# Reshaping a Nanobody Interface on the HicA-like Protein YcfA

The target is a putative RNA-binding protein, YcfA, from Actinomycetes, and the sequence may be one domain of a longer protein. It belongs to the HicA-like mRNA interferase family, whose members are typically toxins of bacterial toxin-antitoxin pairs.

Target sequence: MGSRWPSVNAPKMLRLLQKLGYVITRQNGSHRYLQAEGHGVIIFAFHDSATIAPHIVRKILIRDVGLTIDEAWEVLKHV

The binder is a nanobody of 116 residues, which grips its target mainly through three loops, CDR1, CDR2 and CDR3.

Starting binder sequence: EVQLVESGGGLVQAGGSLGLSCSASGLISSILVMGWYRQAPGKQREFVARIYPGGLEIYADTVKGRFTISRDNAKNTVYLQMNSLKPEDTAVYYCSSREGNEPPYWGQGTLVTVSS

Predicted complex (target, then binder):
């Protein structure tokens, strides 16, 4: 019981981050560097076939992007 | 430090359409989540719509399909196109903007009155 963070396929997570305002500025192999004005760089180091674990999804949205918990839940409905 | 100026409010007949705009100015350094809230007399302020810089749009269930939010990032301006208006949409509409977890900035509000 209780709320759980979902796992998210890497392409879907990347698309969500782009919809939030991140742009791919550099790519080295499987590492895509995402940048948004006023935010730190996110290193998106996932192969397109990967599924991103729930705790990583939470970390990206809360810590890296800076969303509130409620906001993160709302945007996740669009993956 | 961020200032929001709304325009476009007014009186419109039920079934009609109205467009609102909101320009952000001041110290704008980063991603601004922009959106609209509304407050009818005697009610709490409620969420209407929100748009992220990359184009993700979020709508309250009560306005889905009737309202469209959009933004012009170069002008730091958000728009709310309101169609199929109902008397229940009568409210003061407030523009908002926010970065991350920081408290939002609010405009002064613009009155929309929908007559039956």
């Amino acid at each position: 019981m209780g709320s759980r963070w979902p796992s998210v396929n890497a392409p879907k997570m990347l698309r969500l981050l782009q919809k939030l305002g991140y742009v791919i500025t550099r790519q080295n192999g499987s590492h895509r560097y995402l940048q948004a004005e006023g935010h730190g760089v996110i290193i998106f180091a996932f192969h397109d076939s990967a599924t991103i674990a729930p705790h990583i999804v939470r970390k990206i949205l809360i810590r890296d992007v800076g969303l509130t918990i409620d906001e993160a839940w709302e945007v996740l409905k669009h993956v | 430090e961020v200032q929001l100026v709304e325009s476009g409010g007014g009186l419109v007949q039920a079934g009609g359409s109205l467009g609102l705009s909101c320009s952000a100015s001041g110290l704008i350094s980063s991603i601004l989540v922009m959106g609209w809230y509304r407050q009818a007399p005697g009610k709490q302020r409620e969420f209407v719509a929100r748009i992220y810089p990359g184009g993700l749009e979020i709508y309250a269930d009560t306005v889905k399909g009737r309202f469209t939010i959009s933004r012009d990032n170069a002008k730091n301006t958000v728009y709310l196109q309101m169609n199929s208006l109902k008397p229940e949409d009568t409210a003061v509409y407030y523009c908002s903007s926010r970065e991350g977890n920081e408290p939002p900035y609010w405009g002064q509000g613009t009155l929309v009155t929908v007559s039956s």

Residues are numbered sequentially along each chain, not by an antibody scheme. Both the structures and the verdicts on binding below come from computation; nothing here has been measured.

In the starting model, CDR2 does most of the work. The backbones of binder Gly54 and Gly55 hydrogen-bond with the backbone of target Lys19. Binder Leu56 packs on target Lys19, Val75 and His78, while binder Ile58 packs on target Glu74 and His78. Binder Tyr52 covers target Leu20, Glu71 and Val75, and also hydrogen-bonds to Glu71. From CDR3, binder Arg98 forms a salt bridge with target Glu71, and binder Asn101 rests on target Gly66. From CDR1, binder Ile31 packs on target Ala36 and His39. The site therefore mixes greasy patches with charged side chains, notably the acidic pair Glu71 and Glu74.

Each variant below carries one change to the working design, the best version so far.

## 1. Ser30Gly

Ser30 sits in CDR1, at the edge of the interface, where it makes only slight contact with target Glu37. The change removes its small polar side chain.

The change is predicted to be neutral, and the working design keeps Ser30. Gly30 has the same marginal contact with Glu37, so there was probably little side-chain interaction to lose.

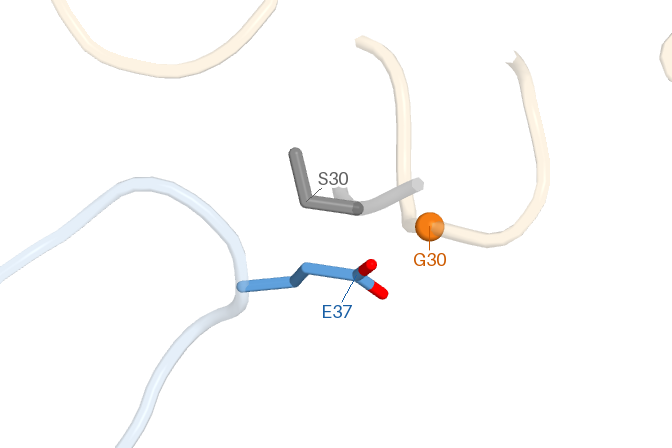
Close-up of Ser30Gly near target Glu37, with the old binder laid onto the new pose; the old side chain is gray, the new residue orange and the target blue. The close-ups each come from a single predicted structure, whose polar contacts are dashed; the text counts only contacts that most of the models share.

## 2. Ile58Asn

Ile58 lies at the end of CDR2, packed on target Glu74 and His78. Asparagine is of moderate size too, but polar where isoleucine is greasy.

This variant is predicted to improve binding, and Asn58 joins the working design. Its side chain hydrogen-bonds to His78. Nearby, binder Arg50 now packs on target Glu71 and forms a salt bridge with Glu74, and Tyr52 reaches Leu67. In exchange, Tyr52 loses its hydrogen bond to Glu71, and Ile31 its packing on Ala36. A compact polar side chain probably suits these polar neighbors better than a greasy one.

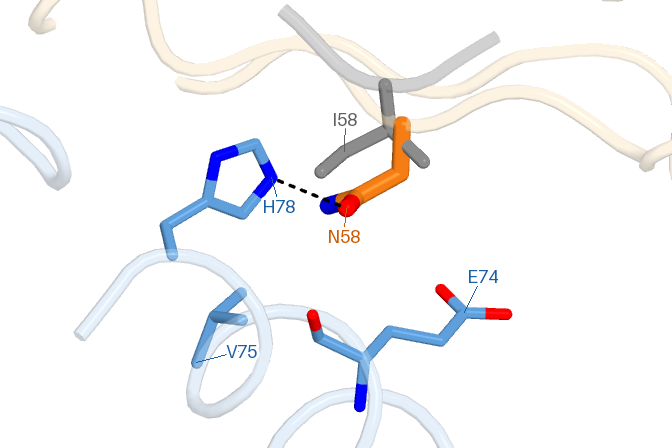
Close-up of Ile58Asn, with target Glu74, Val75 and His78.

## 3. Asn101His

Asn101 is in CDR3. In the current working design it has no steady contact with the target, though Gly66 is close by. Histidine brings a larger, aromatic side chain that can still hydrogen-bond.

The predicted effect is positive, so His101 is carried forward. The new side chain hydrogen-bonds to the backbone of target Ile62 and packs on Ile62 and Gly66. In CDR1, the backbone of Ser30 gains a hydrogen bond to target His39, and Leu32 packs on Val65. The larger ring likely helps by filling space that asparagine left unused.

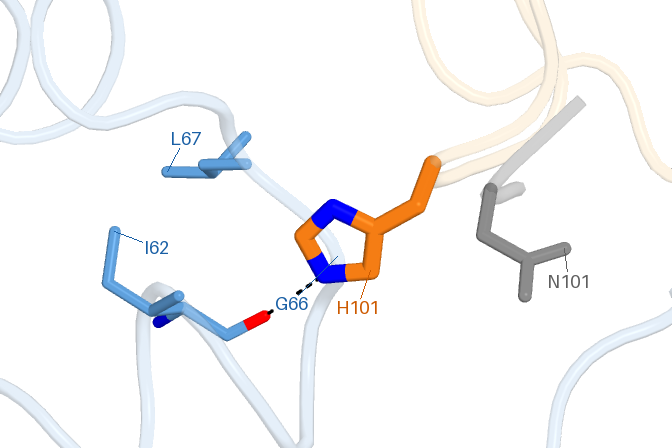
Close-up of Asn101His, with target Ile62, Gly66 and Leu67.

## 4. Gly54Asp

Gly54 is in CDR2, where its backbone pairs with that of target Lys19. Aspartate adds a side chain with a negative charge, and Lys19 is positively charged.

The modelled interaction gets much weaker, and Gly54 stays. The prediction no longer settles on a reliable placement for the variant, so there are no new contacts to read. One plausible reason is that a side chain is hard to fit where the two backbones run so close, and that the opposite charge of Lys19 does not make up for it.

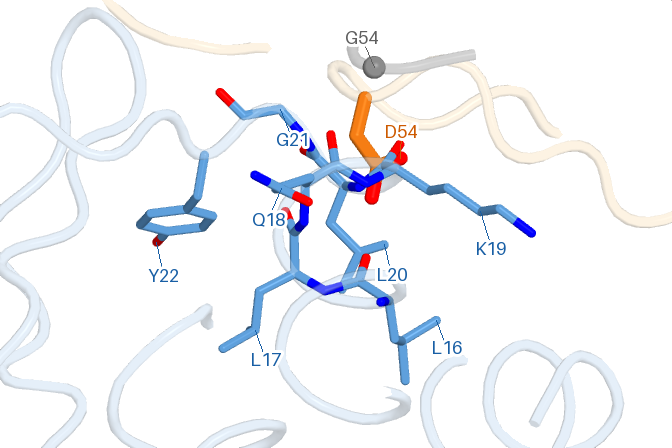
Close-up of Gly54Asp, the variant laid onto the earlier design's pose, with target Leu16 to Tyr22.

## 5. Leu56Phe

Leu56, also in CDR2, packs on target Lys19, Val75 and His78, and its backbone pairs with that of Lys19. Phenylalanine keeps the greasy character but is larger and aromatic.

The variant comes out behind in the prediction, and Leu56 is retained. Phe56 keeps all of those contacts and even adds packing on Leu16. Next door, however, Asn58 trades its hydrogen bond to His78 for one to Glu74. The extra bulk may disturb that neighbor more than the added packing repays.

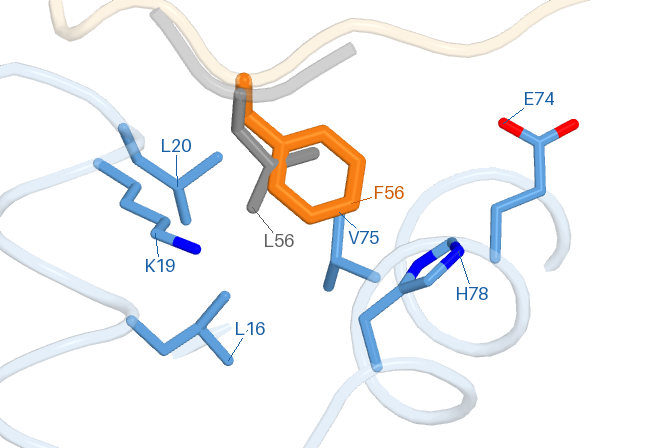
Close-up of Leu56Phe, with target Leu16, Lys19, Leu20, Glu74, Val75 and His78.

## 6. Pro53Ser

Pro53 sits beside Gly54 in CDR2 and only grazes target Leu20 and Gly21. Serine is smaller and can hydrogen-bond through its side chain.

Predicted binding is essentially unchanged, so the working design keeps Pro53. The serine side chain does hydrogen-bond to the backbone of Leu20. In CDR3, the backbone of Glu99 gains a hydrogen bond to His39, and His101 bonds to the backbone of Arg63 and packs on that residue. Why these gains bring no predicted benefit is not clear from the contacts.

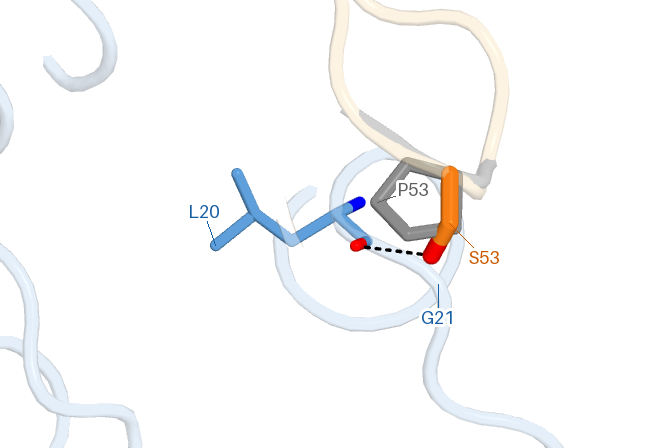
Close-up of Pro53Ser, with target Leu20 and Gly21.

## 7. Asn58Tyr

This change returns to position 58, where Asn58 packs on target Glu74 and hydrogen-bonds to His78. Tyrosine can also hydrogen-bond, but it is much larger and aromatic.

The change is predicted to impair binding, and Asn58 stays. Tyr58 still packs on Glu74, but its hydrogen bond goes to Lys77 instead of His78. The likely lesson is that polarity alone is not enough here, and that size matters too.

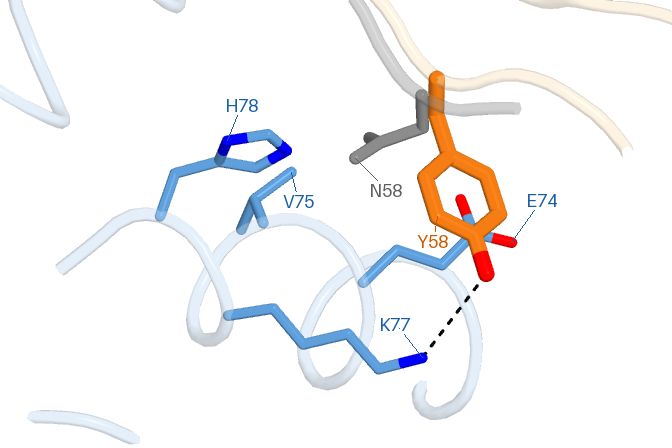
Close-up of Asn58Tyr, with target Glu74, Val75, Lys77 and His78.

## 8. Leu56Trp

Leu56 is again the residue replaced, with its packing on target Lys19, Val75 and His78 and its backbone pairing with Lys19. Tryptophan is the bulkiest natural side chain.

The predicted effect is strongly negative, and the change is dropped. Trp56 still packs on the same three residues, but the backbone pairing with Lys19 disappears at both 56 and 55. Tyr52 also loses Val75, and Asn58 again swaps His78 for Glu74. Too much bulk probably pushes this stretch of CDR2 out of place.

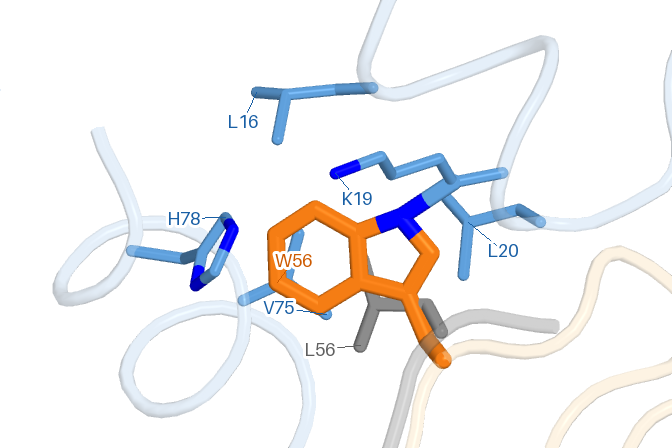
Close-up of Leu56Trp, with target Leu16, Lys19, Leu20, Val75 and His78.

## 9. Arg98Tyr

Arg98, in CDR3, forms a salt bridge with target Glu71, and its side chain hydrogen-bonds to the backbone of Gly66. Tyrosine is large and can hydrogen-bond, but it carries no positive charge.

Here the variant falls far behind in the prediction, and Arg98 remains. No trustworthy placement emerges for it. Losing the charge that pairs with acidic Glu71 is the likeliest cause.

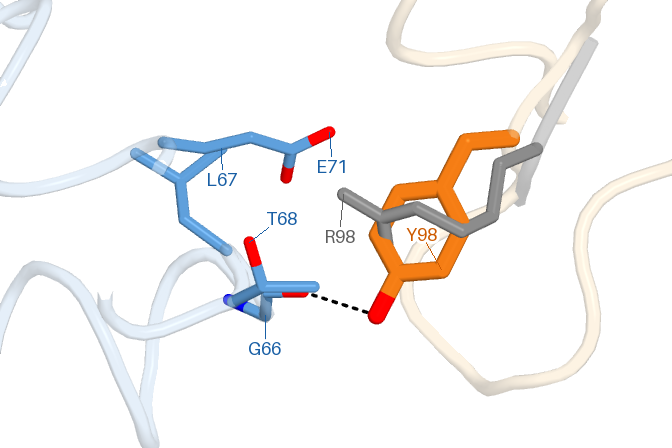
Close-up of Arg98Tyr, with target Gly66, Leu67, Thr68 and Glu71.

## 10. Gly100Pro

Gly100 is in CDR3, between Arg98 and His101, and has only a passing contact with target Gly66. Proline adds a compact, nonpolar ring.

The variant comes out ahead in the prediction, and Pro100 enters the working design. It packs on target His39. Arg98 also packs on Thr68, while the side chain of His101 moves its hydrogen bond from the backbone of Ile62 to that of Arg63 and packs on Arg63. The gain may come from nonpolar bulk where glycine offered none.

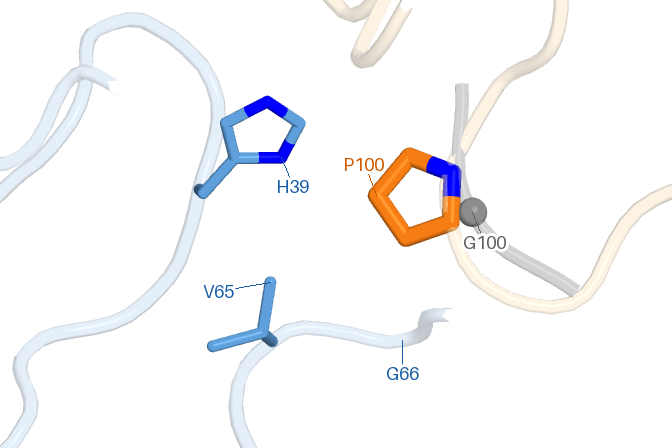
Close-up of Gly100Pro, with target His39, Val65 and Gly66.

## 11. Gly54Glu

Gly54 still pairs, backbone to backbone, with target Lys19. Glutamate carries the same negative charge as aspartate on a longer side chain.

The change is predicted to be highly deleterious, and Gly54 stays. Once more the model yields no dependable placement. The extra length does not rescue an acidic residue here, which fits the idea that this spot has little room for a side chain.

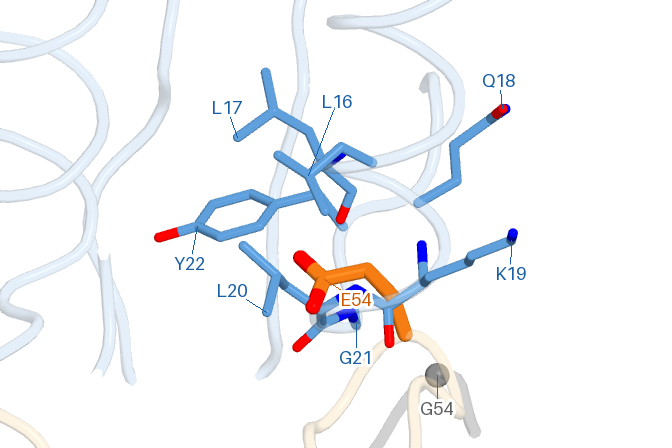
Close-up of Gly54Glu, the variant laid onto the earlier design's pose, with target Leu16 to Tyr22.

## 12. Gly54Gln

Glutamine at the same position is about as large as glutamate but uncharged. The contact at stake is again the backbone pairing with target Lys19.

Predicted binding is weaker, though the loss is smaller than with either acid, and the change is not kept. Gln54 preserves its own backbone pairing and packs on Lys19, and Pro53 packs on Leu20. Yet Gly55 and Leu56 both lose their backbone bonds to Lys19. Size alone seems to carry a cost, and negative charge may add to it.

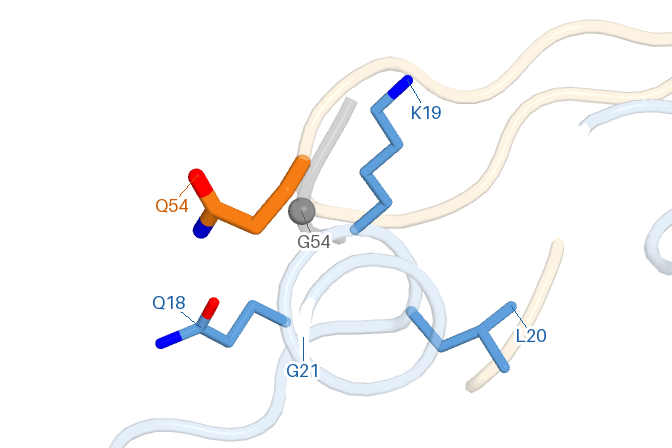
Close-up of Gly54Gln, with target Gln18, Lys19, Leu20 and Gly21.

## 13. Glu99Lys

Glu99 lies in CDR3 but has no steady contact with the target. Lysine reverses its charge.

The prediction shows no real difference, and Glu99 stays. Lys99 makes no steady contact either, and the only gain is Ser30 packing on Gly38. With the side chain clear of the target, its charge probably matters little.

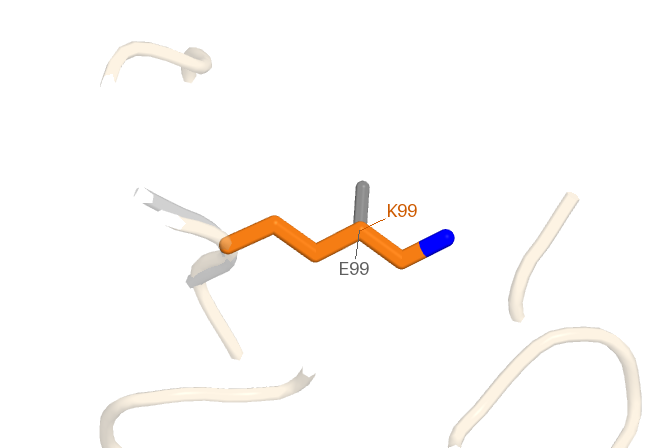
Close-up of Glu99Lys, with no target residue close enough to be drawn.

## 14. Glu57Pro

Glu57, in CDR2, contributes through its backbone, which hydrogen-bonds to target His78. Proline replaces a charged, flexible side chain with a ring tied back to the backbone.

The modelled interaction gets weaker, and Glu57 is kept. Pro57 loses the hydrogen bond and merely brushes His78, while Gly55 and Leu56 lose their backbone bonds to Lys19. Proline's ring restricts backbone hydrogen bonding, which may be why it suits this stretch poorly.

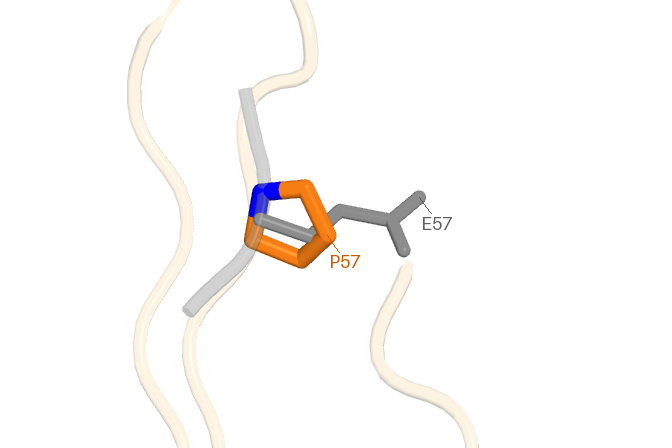
Close-up of Glu57Pro, with no target residue close enough to be drawn.

## 15. Arg98Gln

Arg98 now packs on target Thr68, besides its salt bridge with Glu71 and its side-chain hydrogen bond to the backbone of Gly66. Glutamine is polar and fairly long, but neutral.

The predicted effect is negative, and large; Arg98 stays. Gln98 has only faint contact with Thr68 and Glu71, and Leu32 loses its packing on Leu67. Polarity without positive charge appears insufficient opposite Glu71.

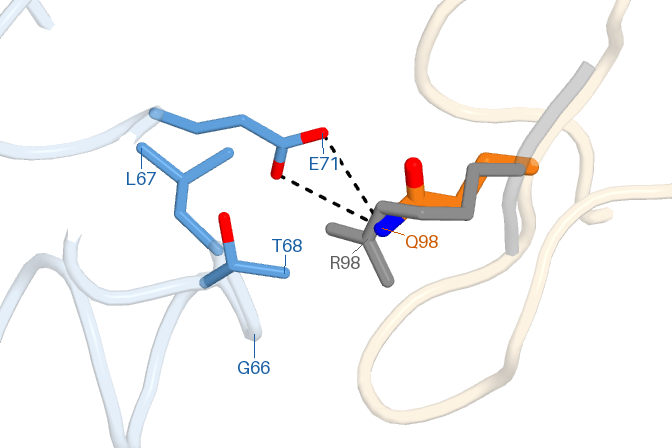
Close-up of Arg98Gln, with target Gly66, Leu67, Thr68 and Glu71.

## 16. Pro100Glu

Pro100 packs on target His39. Glutamate is longer, flexible and negatively charged.

The variant is predicted to be deleterious, and Pro100 stays. Glu100 nevertheless hydrogen-bonds to His39 and packs on both His39 and Gly66. The contacts listed do not explain the loss, though a charged side chain may suit this spot less well than a nonpolar one.

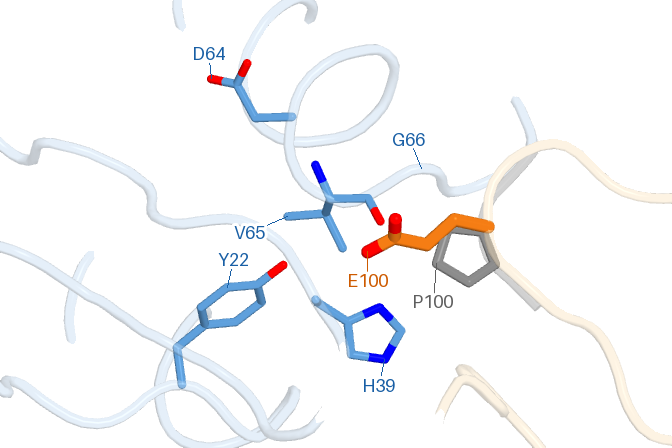
Close-up of Pro100Glu, with target Tyr22, His39, Asp64, Val65 and Gly66.

## The final design

The best design overall carries three changes from the start: Ile58Asn, Asn101His and Gly100Pro. It is predicted to bind far better than the starting binder, and its modelled interface is confident.

Final binder sequence: EVQLVESGGGLVQAGGSLGLSCSASGLISSILVMGWYRQAPGKQREFVARIYPGGLENYADTVKGRFTISRDNAKNTVYLQMNSLKPEDTAVYYCSSREPHEPPYWGQGTLVTVSS

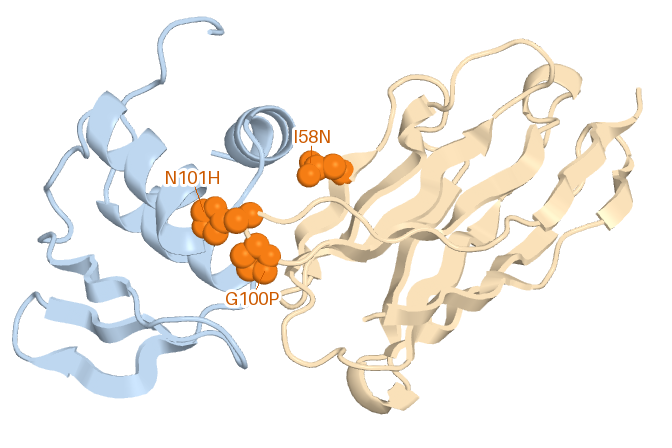
The whole final complex, with the target pale blue, the binder pale orange and the side chains that differ from the start as orange spheres.

## What this target wants from a binder

The predictions favor a CDR2 that lies close to target Lys19. Position 54 should stay glycine, since all three side chains tried there cost predicted binding, the acidic ones most. Position 56 favors leucine, greasy but not bulky: phenylalanine is worse and tryptophan much worse. Proline is best avoided at position 57, where the backbone bonds to His78.

At position 58, beside Glu74 and His78, a compact polar side chain is favored over both greasy isoleucine and bulky tyrosine. Arg50 forms a salt bridge with Glu74 in the final model, but no change there was tried.

In CDR3, position 98 calls for a positive charge to meet Glu71, as neither tyrosine nor glutamine can replace arginine. Position 100 favors proline over glycine and glutamate, and position 101 favors histidine over asparagine, the only alternative compared.

Positions 53 and 99 tolerate the single change tried at each. Position 30 did too, but only in the starting design; in the final model the side chain of Ser30 hydrogen-bonds to the backbone of Gly38, so that tolerance may no longer hold.

The broader lesson is that added contacts are not enough. Several variants gain contacts yet are predicted to bind no better, or worse, so a new side chain should also leave its neighbors' contacts intact.